Researcher: The target is large ribosomal subunit protein eL18: MSKTNPRLSSLIADLKSAARSSGGAVWGDVAERLEKPRRTHAEVNLGRIERYAQEDETVVVPGKVLGSGVLQKDVTVAAVDFSGTAETKIDQVGEAVSLEQAIENNPEGSHVRVIR

The starting binder is a nanobody, numbered sequentially along its chain: EVQLVESGGGLVQPGGSLTLSCAASGFTFSRYIMAWYRQAPGKKRELVAGIRRAGKTKYMDSVKGRFTISRDNAKNSVYLQMNSLRAEDTAVYYCAAAAGSYLIPDYWGQGTLVTVSS

Computed backbone of the complex, before any changes:
């Protein structure tokens, strides 16, 4: 785990804490993915989210969401980061949020779908 | 303790209007998606309208153009303006709050009765 990104280090700690104290195993899985080198983190476009997302779930991307493709589903998308294009397109139909916000409001990881 | 308290229900004639209000406390209102549901006797509770944190709205087809959901984060309140009311709009209306999807709310109010009758 690199100490050169304090936001990422804090996020990983919060994810592990949610997994331990609230039973959100999905957050533990996300934490493990983010502990790997940054070059291996997810880079997911909107077209992939459109294919796999369900409107009763929160989409979680362990990495960055990119603006390629079309999203028409009304879903919450949580990620480490978003391109400006991705954030704009998501907010037109649903809502883009940070992973920090997602675990604060849903520490048990209920109704989460990880897309990588 | 989370509380969602609905008000504004009552008896109204067909074609009339009514405004429902929901006052929220016990949580950070601006961080939640808000919704109105309704339940008529013998029917399942159904989503009427939803409003996301940034204000984007969604409506069931039968109420589009007649109902307007809005929120006021400064007053911790969500509203449902109901116009052109019909007998089939008769139901108990519930305020709901959700962290992720208005299809699976985390908190519910006690409900307020709306009766549309001649």
């Amino acid at each position: 785990m690199s100490k050169t990104n304090p936001r990422l280090s804090s996020l990983i700690a919060d994810l592990k804490s949610a997994a331990r104290s609230s039973g959100g195993a999905v957050w533990g899985d996300v934490a493990e993915r983010l502990e790997k080198p940054r070059r291996t983190h997810a880079e997911v476009n909107l077209g992939r989210i459109e294919r796999y997302a369900q409107e009763d779930e929160t989409v979680v991307v362990p990495g960055k969401v990119l603006g390629s493709g079309v999203l028409q589903k009304d879903v919450t998308v949580a990620a480490v980061d978003f391109s400006g294009t991705a954030e704009t397109k998501i907010d037109q139909v649903g809502e883009a949020v940070s992973l920090e916000q997602a675990i604060e409001n849903n520490p048990e990881g209920s109704h989460v779908r990880v897309i990588r | 303790e989370v509380q969602l308290v609905e008000s504004g229900g009552g008896l109204v004639q067909p074609g009339g209007s009514l405004t429902l209000s929901c006052a929220a406390s016990g949580f950070t209102f601006s961080r939640y998606i808000m919704a109105w549901y309704r339940q008529a006797p013998g029917k399942k509770r159904e989503l009427v309208a939803g409003i996301r944190r940034a204000g984007k709205t969604k409506y069931m087809d039968s109420v589009k153009g007649r109902f307007t959901i809005s929120r006021d984060n400064a007053k911790n309140s969500v509203y449902l303006q109901m116009n052109s009311l019909r007998a089939e709009d008769t139901a108990v209306y519930y305020c709901a709050a959700a962290a992720g999807s208005y299809l699976i709310p985390d908190y519910w109010g006690q409900g307020t009765l709306v009766t549309v009758s001649s």

Modeller: All structures and binding effects here are computed predictions, not laboratory measurements.

Researcher: The first variant has aspartate in place of Thr28, asparagine in place of Arg52 and serine in place of Gly100. Thr28 has no steady contact, Arg52 forms salt bridges with target Asp74 and Glu95, and both Arg52 and Gly100's backbone hydrogen-bond to target Thr76. Is binding left intact?

Modeller: No, predicted binding is severely impaired, with no reliable pose. Losing arginine's charge between two acids is a plausible cause.

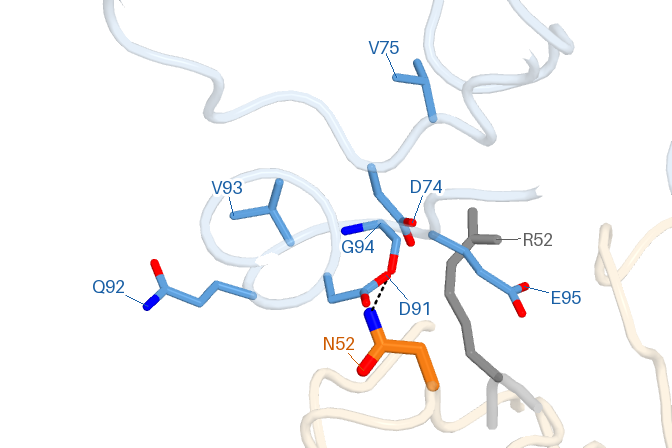
Asparagine in place of Arg52, old side chain gray and new orange, with target residues including Asp74 and Glu95 in blue. Here and below, any dashes link polar atoms that lie close in one sampled model; some don't hold up in repeat predictions, and the text doesn't count them.

Researcher: Lys58 pairs with target Glu55, and Ala99 rests against target Asn105. Could tyrosine and valine in their respective places, with aspartate in place of Thr28, cost some grip?

Modeller: Yes, the modelled grip loosens greatly, leaving no clear placement. Tyrosine cannot keep the salt bridge, which may contribute.

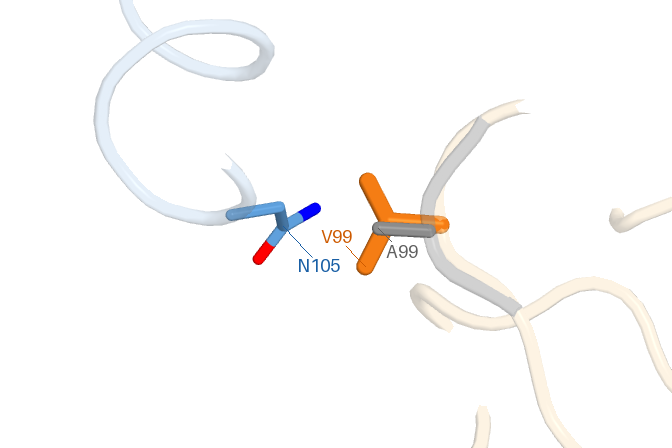
Valine in place of Ala99 near target Asn105, overlaid on the earlier pose.

Researcher: Take lysines in place of Tyr32 and Tyr102, which graze target Asn105 and Asp74 respectively, and leucine in place of Ala99. Is that a downgrade?

Modeller: Yes, a steep predicted downgrade, without a dependable pose. Leucine might crowd target Asn105; the tyrosines' faint contacts explain little.

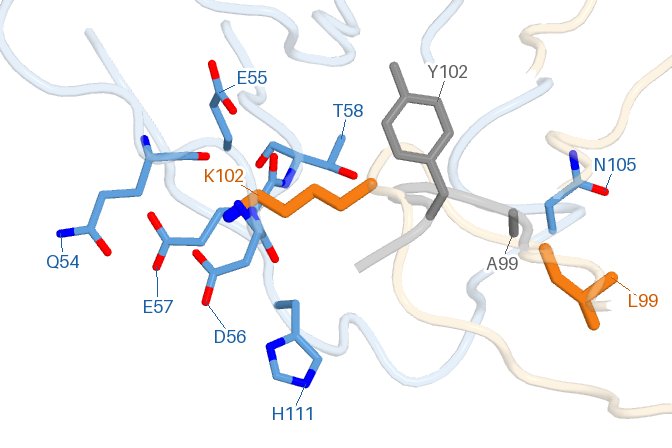
Leucine and lysine in place of Ala99 and Tyr102, overlaid on the earlier pose, with target Asp56 and Asn105.

Researcher: Arg31 pairs with target Glu104, and Leu103 lies against target Asp56. How do asparagine in place of Arg31 and valine in place of Leu103 alter recognition?

Modeller: Predicted recognition worsens. Asn31 hydrogen-bonds to target Glu104 and Asn105, and Val103 still meets Asp56. The salt bridge to Glu104 goes, as does Lys58's to target Glu55, but neither replacement can be blamed alone.

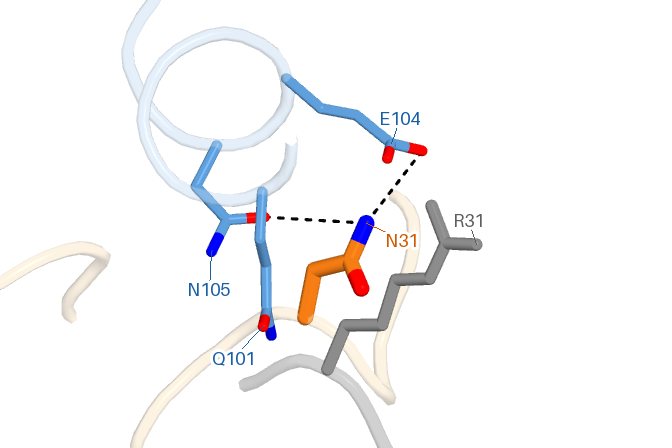
Asparagine in place of Arg31, with target Gln101, Glu104 and Asn105.

Researcher: Arg53, like Arg52, forms a salt bridge with target Glu95. Do valines in place of both make a poorer binder?

Modeller: Yes, far poorer in the prediction, with no settled pose. Short, uncharged side chains probably leave this acidic patch without partners.

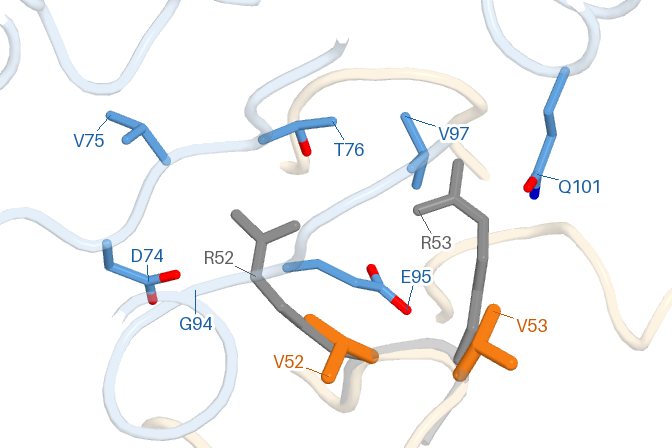
Valines in place of Arg52 and Arg53, overlaid on the earlier pose, with target Asp74 and Glu95.

Researcher: Ile33 only brushes target Thr76 and Glu95. Does asparagine there, with glutamine in place of Leu103 beside target Asp56, give the target a stronger partner?

Modeller: No, a much weaker one is expected, and its placement is uncertain. Both replacements make hydrophobic positions polar, perhaps disturbing how the loops pack.

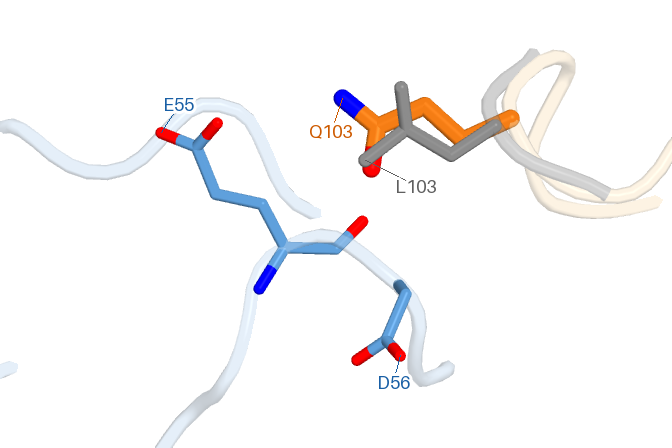
Glutamine in place of Leu103, overlaid on the earlier pose, with target Glu55 and Asp56.

Researcher: Ile104 sits against target His111. Does leucine there, with tyrosine in place of Arg53, the partner of target Glu95, leave binding intact?

Modeller: No, computed binding suffers badly, and no trustworthy pose emerges. The lost charge seems a likelier cause than the conservative leucine, though neither is isolated.

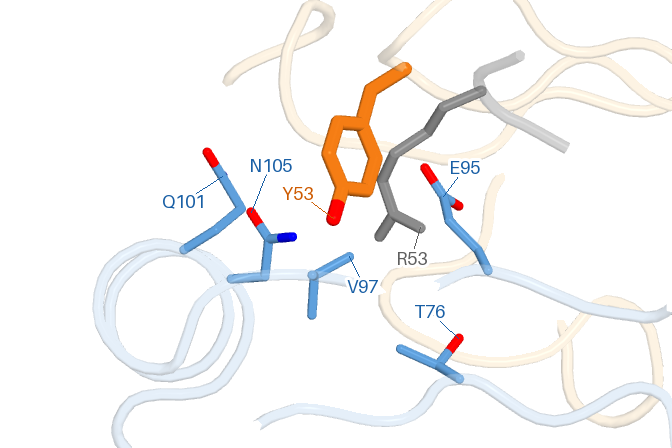
Tyrosine in place of Arg53, with target Glu95, Val97 and Gln101.

Researcher: Could leucine in place of Arg53 and phenylalanine in place of Ala99, at the contacts with target Glu95 and Asn105, loosen the grip?

Modeller: Yes, the predicted grip loosens sharply, with no definite pose. Leucine cannot pair with an acid, and the ring may be too large for alanine's space.

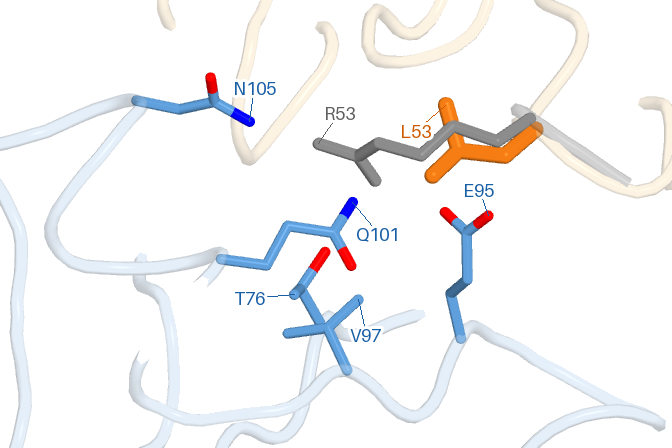
Leucine in place of Arg53, overlaid on the earlier pose, with target Glu95 and Val97.

Researcher: Consider leucines in place of Lys58, which pairs with target Glu55, and Tyr102, which skims target Asp74. Should that count as a downgrade?

Modeller: Yes, a major one as modelled. The new contacts are unresolved, but removing a positive charge from beside an acidic loop probably hurts.

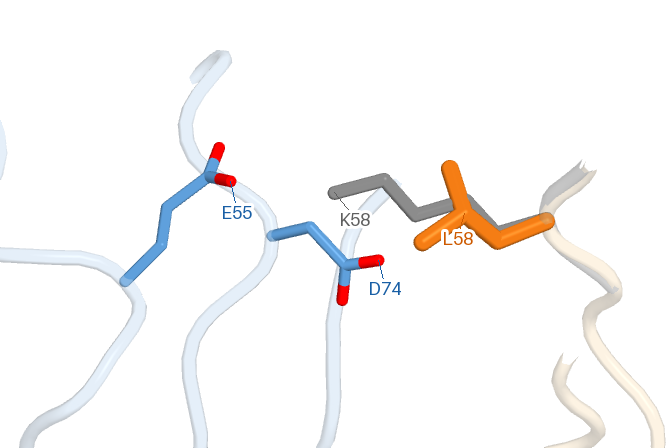
Leucine in place of Lys58, overlaid on the earlier pose, with target Glu55 and Asp74.

Researcher: What happens to recognition with serine in place of Arg53 and phenylalanine in place of Tyr102, next to target Glu95 and Asp74 respectively?

Modeller: Computed recognition is far worse, without a credible pose. Phenylalanine removes only a hydroxyl, so suspicion falls more on losing arginine's reach and charge.

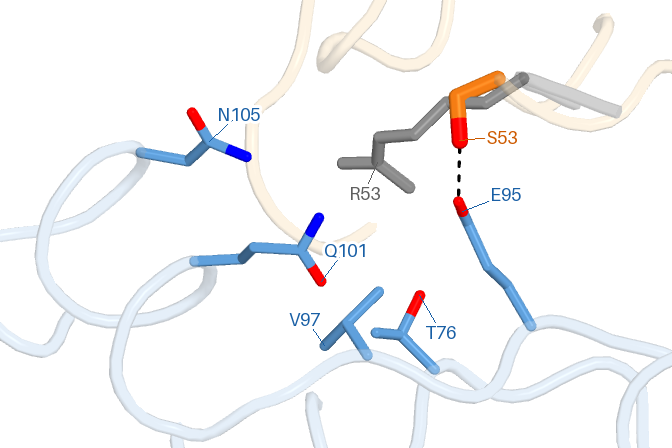
Serine in place of Arg53, with target Thr76, Glu95 and Val97.

Researcher: Arg53, Leu103 and Ile104 meet target Glu95, Asp56 and His111. Do proline, isoleucine and valine in their respective places make a poorer binder?

Modeller: Yes, a much poorer one is predicted, with no firm placement. Proline removes the charge and restricts the backbone, possibly distorting CDR2, the second binding loop.

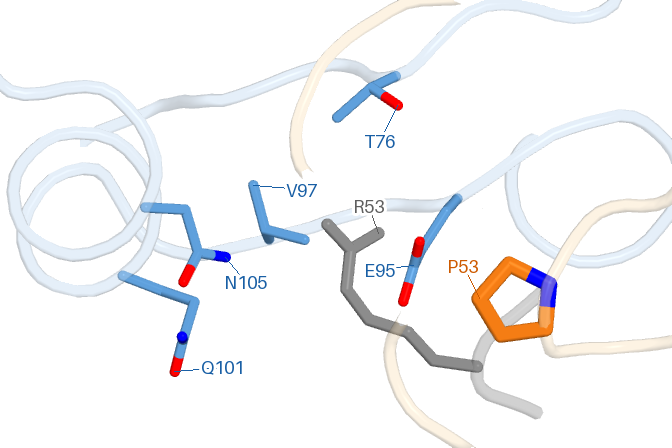
Proline in place of Arg53, with target Glu95 and Gln101.

Researcher: Now take serine in place of Arg52, tyrosine in place of Arg53 and phenylalanine in place of Tyr102, all around target Asp74 and Glu95. Is this a stronger partner?

Modeller: No, it is predicted to be far weaker, and its pose is doubtful. Giving up both arginines' salt bridges is the likely reason.

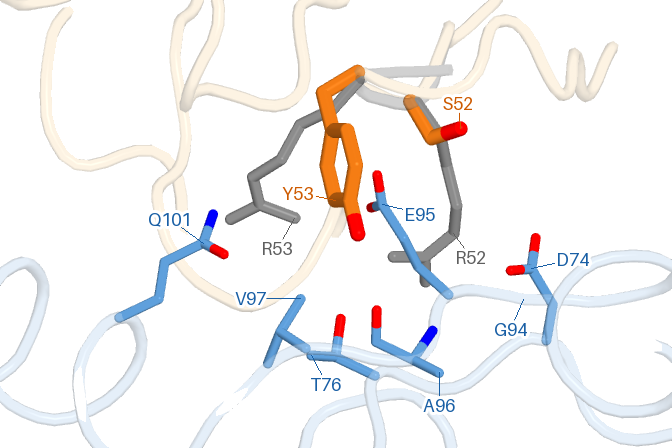
Serine and tyrosine in place of Arg52 and Arg53, overlaid on the earlier pose, with target Asp74 and Glu95.

Researcher: Ser101 hydrogen-bonds to the backbone of target Glu55. Does binding survive proline there, histidine in place of Tyr102 and glycine in place of Ile104?

Modeller: No, modelled binding is heavily impaired, with no convincing pose. Proline cannot donate that bond, and glycine has no side chain to offer target His111; either could matter.

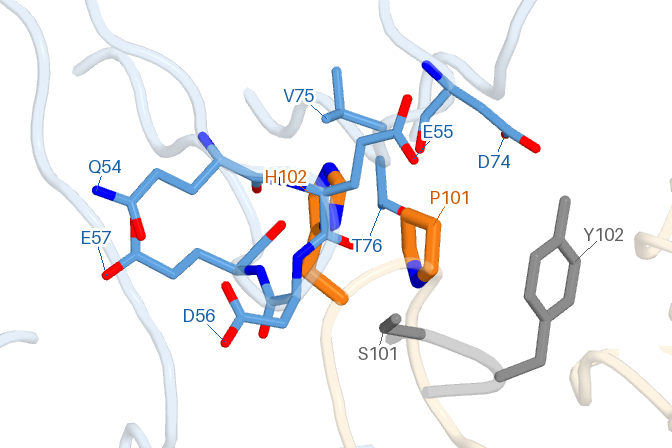
Proline and histidine in place of Ser101 and Tyr102, overlaid on the earlier pose, with target Glu55, Asp56 and Asp74.

Researcher: Could glycine in place of Arg52, valine in place of Ala99 and proline in place of Ser101 cost grip? Their present contacts include target Asp74, Asn105 and Glu55, respectively.

Modeller: Yes, the expected grip is much looser, and the binder cannot be placed reliably. Losing Arg52's network of polar contacts may be enough to explain it.

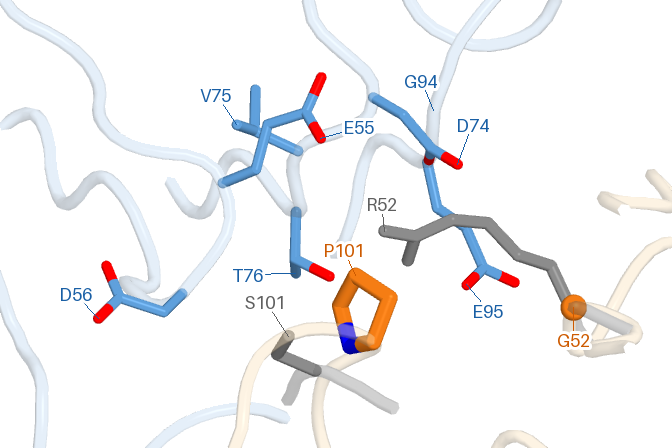
Glycine and proline in place of Arg52 and Ser101, overlaid on the earlier pose, with target Glu55, Asp74 and Glu95.

Researcher: Arg53, Ala99 and Ile104 touch target Glu95, Asn105 and His111. Are leucine, serine and phenylalanine in their respective places a downgrade?

Modeller: Yes, a large predicted downgrade, with contacts too uncertain to read. This fits the other variants lacking Arg53, although each carries additional replacements.

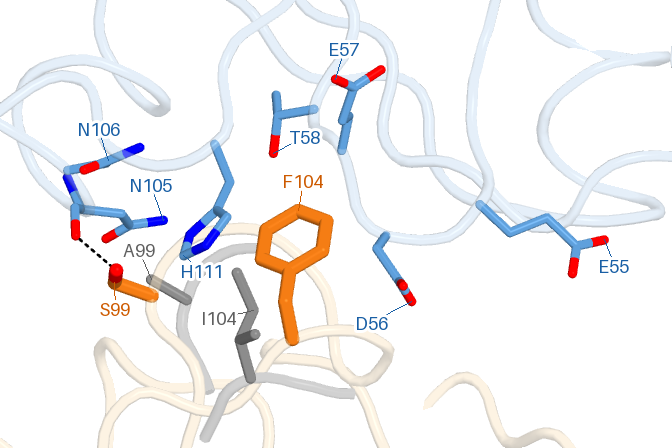
Phenylalanine and serine in place of Ile104 and Ala99, with target Asp56, Asn105 and His111.

Researcher: How does recognition respond to leucines in place of Arg31 and Gly100, plus arginine in place of Ser101? The originals bond to target Glu104, Thr76 and Glu55.

Modeller: It worsens greatly in the prediction, and there is no clear pose to show which replacement is responsible. The starting design remains the current lead.

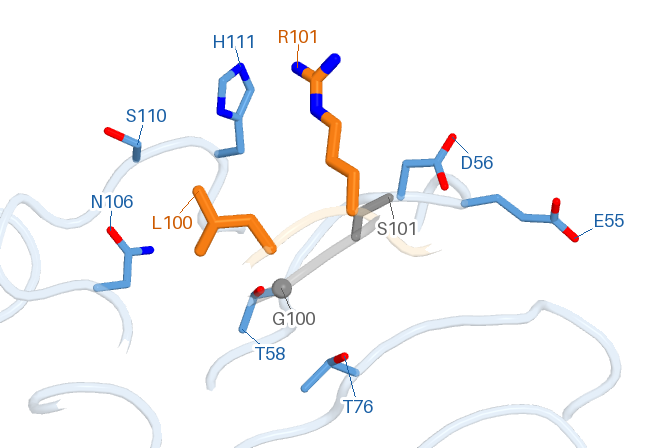
Leucine and arginine in place of Gly100 and Ser101, with target Glu55, Thr58 and Thr76.

Researcher: Lys56 rests on target Gln92 and Val93. With arginine there, lysine in place of Arg52 and phenylalanine in place of Ser101, is the binder poorer?

Modeller: Yes, it is predicted to be poorer, and it adopts a different pose. Lys52 keeps the salt bridges to target Asp74 and Glu95, and Arg56 also reaches Asp74, while Phe101 only grazes target Thr76 and Glu95. Losing the hydrogen bonds of Arg52 and Ser101 may outweigh the new pairing.

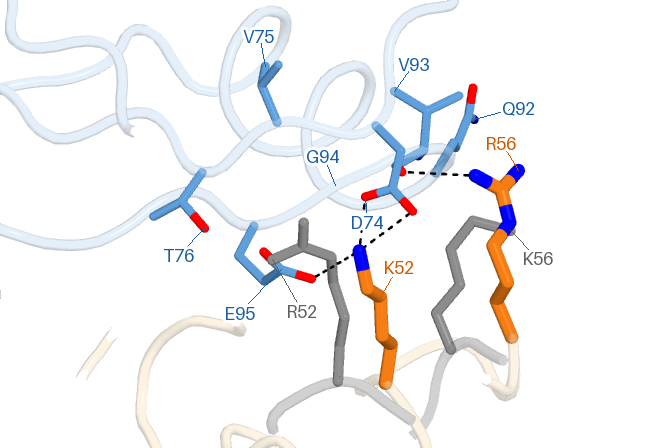
Lysine and arginine in place of Arg52 and Lys56, with target Asp74, Thr76 and Glu95.

Researcher: Does tyrosine in place of Arg31, the partner of target Glu104, with arginine in place of Lys56, beside target Gln92 and Val93, give the target a stronger partner?

Modeller: Yes, a stronger one is predicted, and it becomes the current lead. Tyr31 lies against target Glu104 and Asn105, with a backbone hydrogen bond to the latter. Arg56 pairs with target Asp74 and hydrogen-bonds to the backbone of target Val93 and Gly94. Arginine's broad charged tip can serve several acceptors at once, which may help, though either replacement could supply the gain. Arg31's salt bridge appears dispensable.

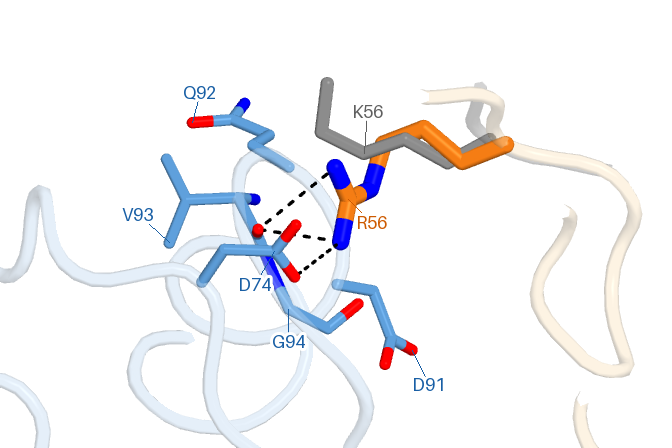
Arginine in place of Lys56, with target Asp74, Val93 and Gly94.

Researcher: In this lead, Gly100's backbone bonds to target Thr76, Ile104 touches target Asp56 and His111, and Asp106 has no steady contact. Are leucine in place of Gly100, proline in place of Ile104 and asparagine in place of Asp106 a downgrade?

Modeller: No, a large predicted upgrade, and all three are kept. Leu100 retains the backbone bond and nestles against target Thr58, Thr76 and Ala102. Pro104 meets target His111, and Asn106 hydrogen-bonds to the backbone of target Asn105.

The pose shifts: Lys58 gains a salt bridge to target Asp56, Tyr102 leans on that same residue, and Ser101 bonds to target Thr58. Meanwhile Tyr31 lets go of target Asn105, and Arg52 loses its packing against target Glu95 but keeps the salt bridge. Added packing and less negative charge near an acidic surface may explain the gain, but the credit belongs to the set.

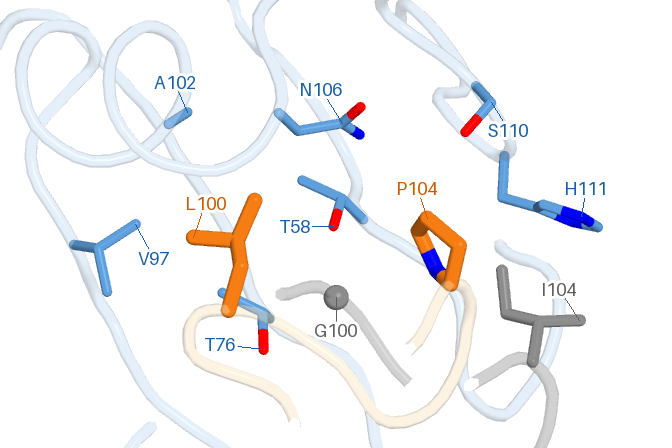
Leucine and proline in place of Gly100 and Ile104, with target Thr58, Thr76, Ala102 and His111.

Researcher: Which design is best overall?

Modeller: The one carrying Tyr31, Arg56, Leu100, Pro104 and Asn106, which has a confidently modelled interface and is predicted to bind far better than the start: EVQLVESGGGLVQPGGSLTLSCAASGFTFSYYIMAWYRQAPGKKRELVAGIRRAGRTKYMDSVKGRFTISRDNAKNSVYLQMNSLRAEDTAVYYCAAAALSYLPPNYWGQGTLVTVSS

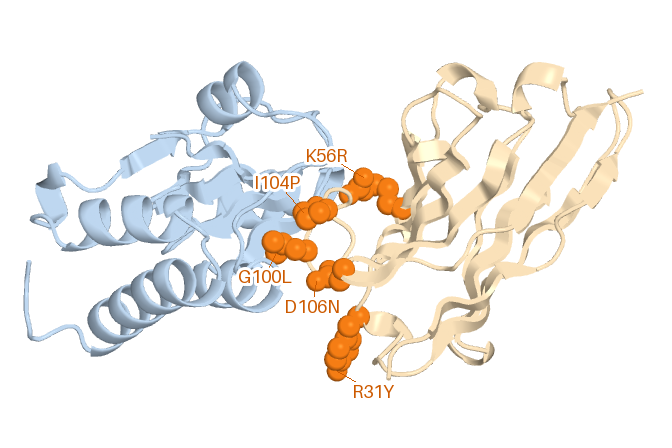
The whole final complex, target pale blue and binder pale orange, with side chains that differ from the start as orange spheres.

Researcher: What does this target want from a binder?

Modeller: The predictions favor long, positive side chains in CDR2. Arg52 pairs with target Asp74 and Glu95, Arg53 with Glu95, Arg56 with Asp74, and Lys58 with Glu55, Asp56 and Asp74.

In CDR3 they favor close packing supported by neutral hydrogen bonds. Small Ala99 sits by target Asn105, Leu100 covers target Thr58, Thr76 and Ala102, and Tyr102, Leu103 and Pro104 lie along target Asp56 and His111. Ser101 bonds to the two target threonines, and Asn106 to the target backbone.

They argue against removing the charge at binder positions 52, 53 or 58 and, more tentatively, against enlarging Ala99 or putting proline or bulky residues in place of Ser101. Every replacement comes with others, so these are inferences, and context matters: Arg56 and Leu100 each appear in a losing variant as well as in the best predicted design.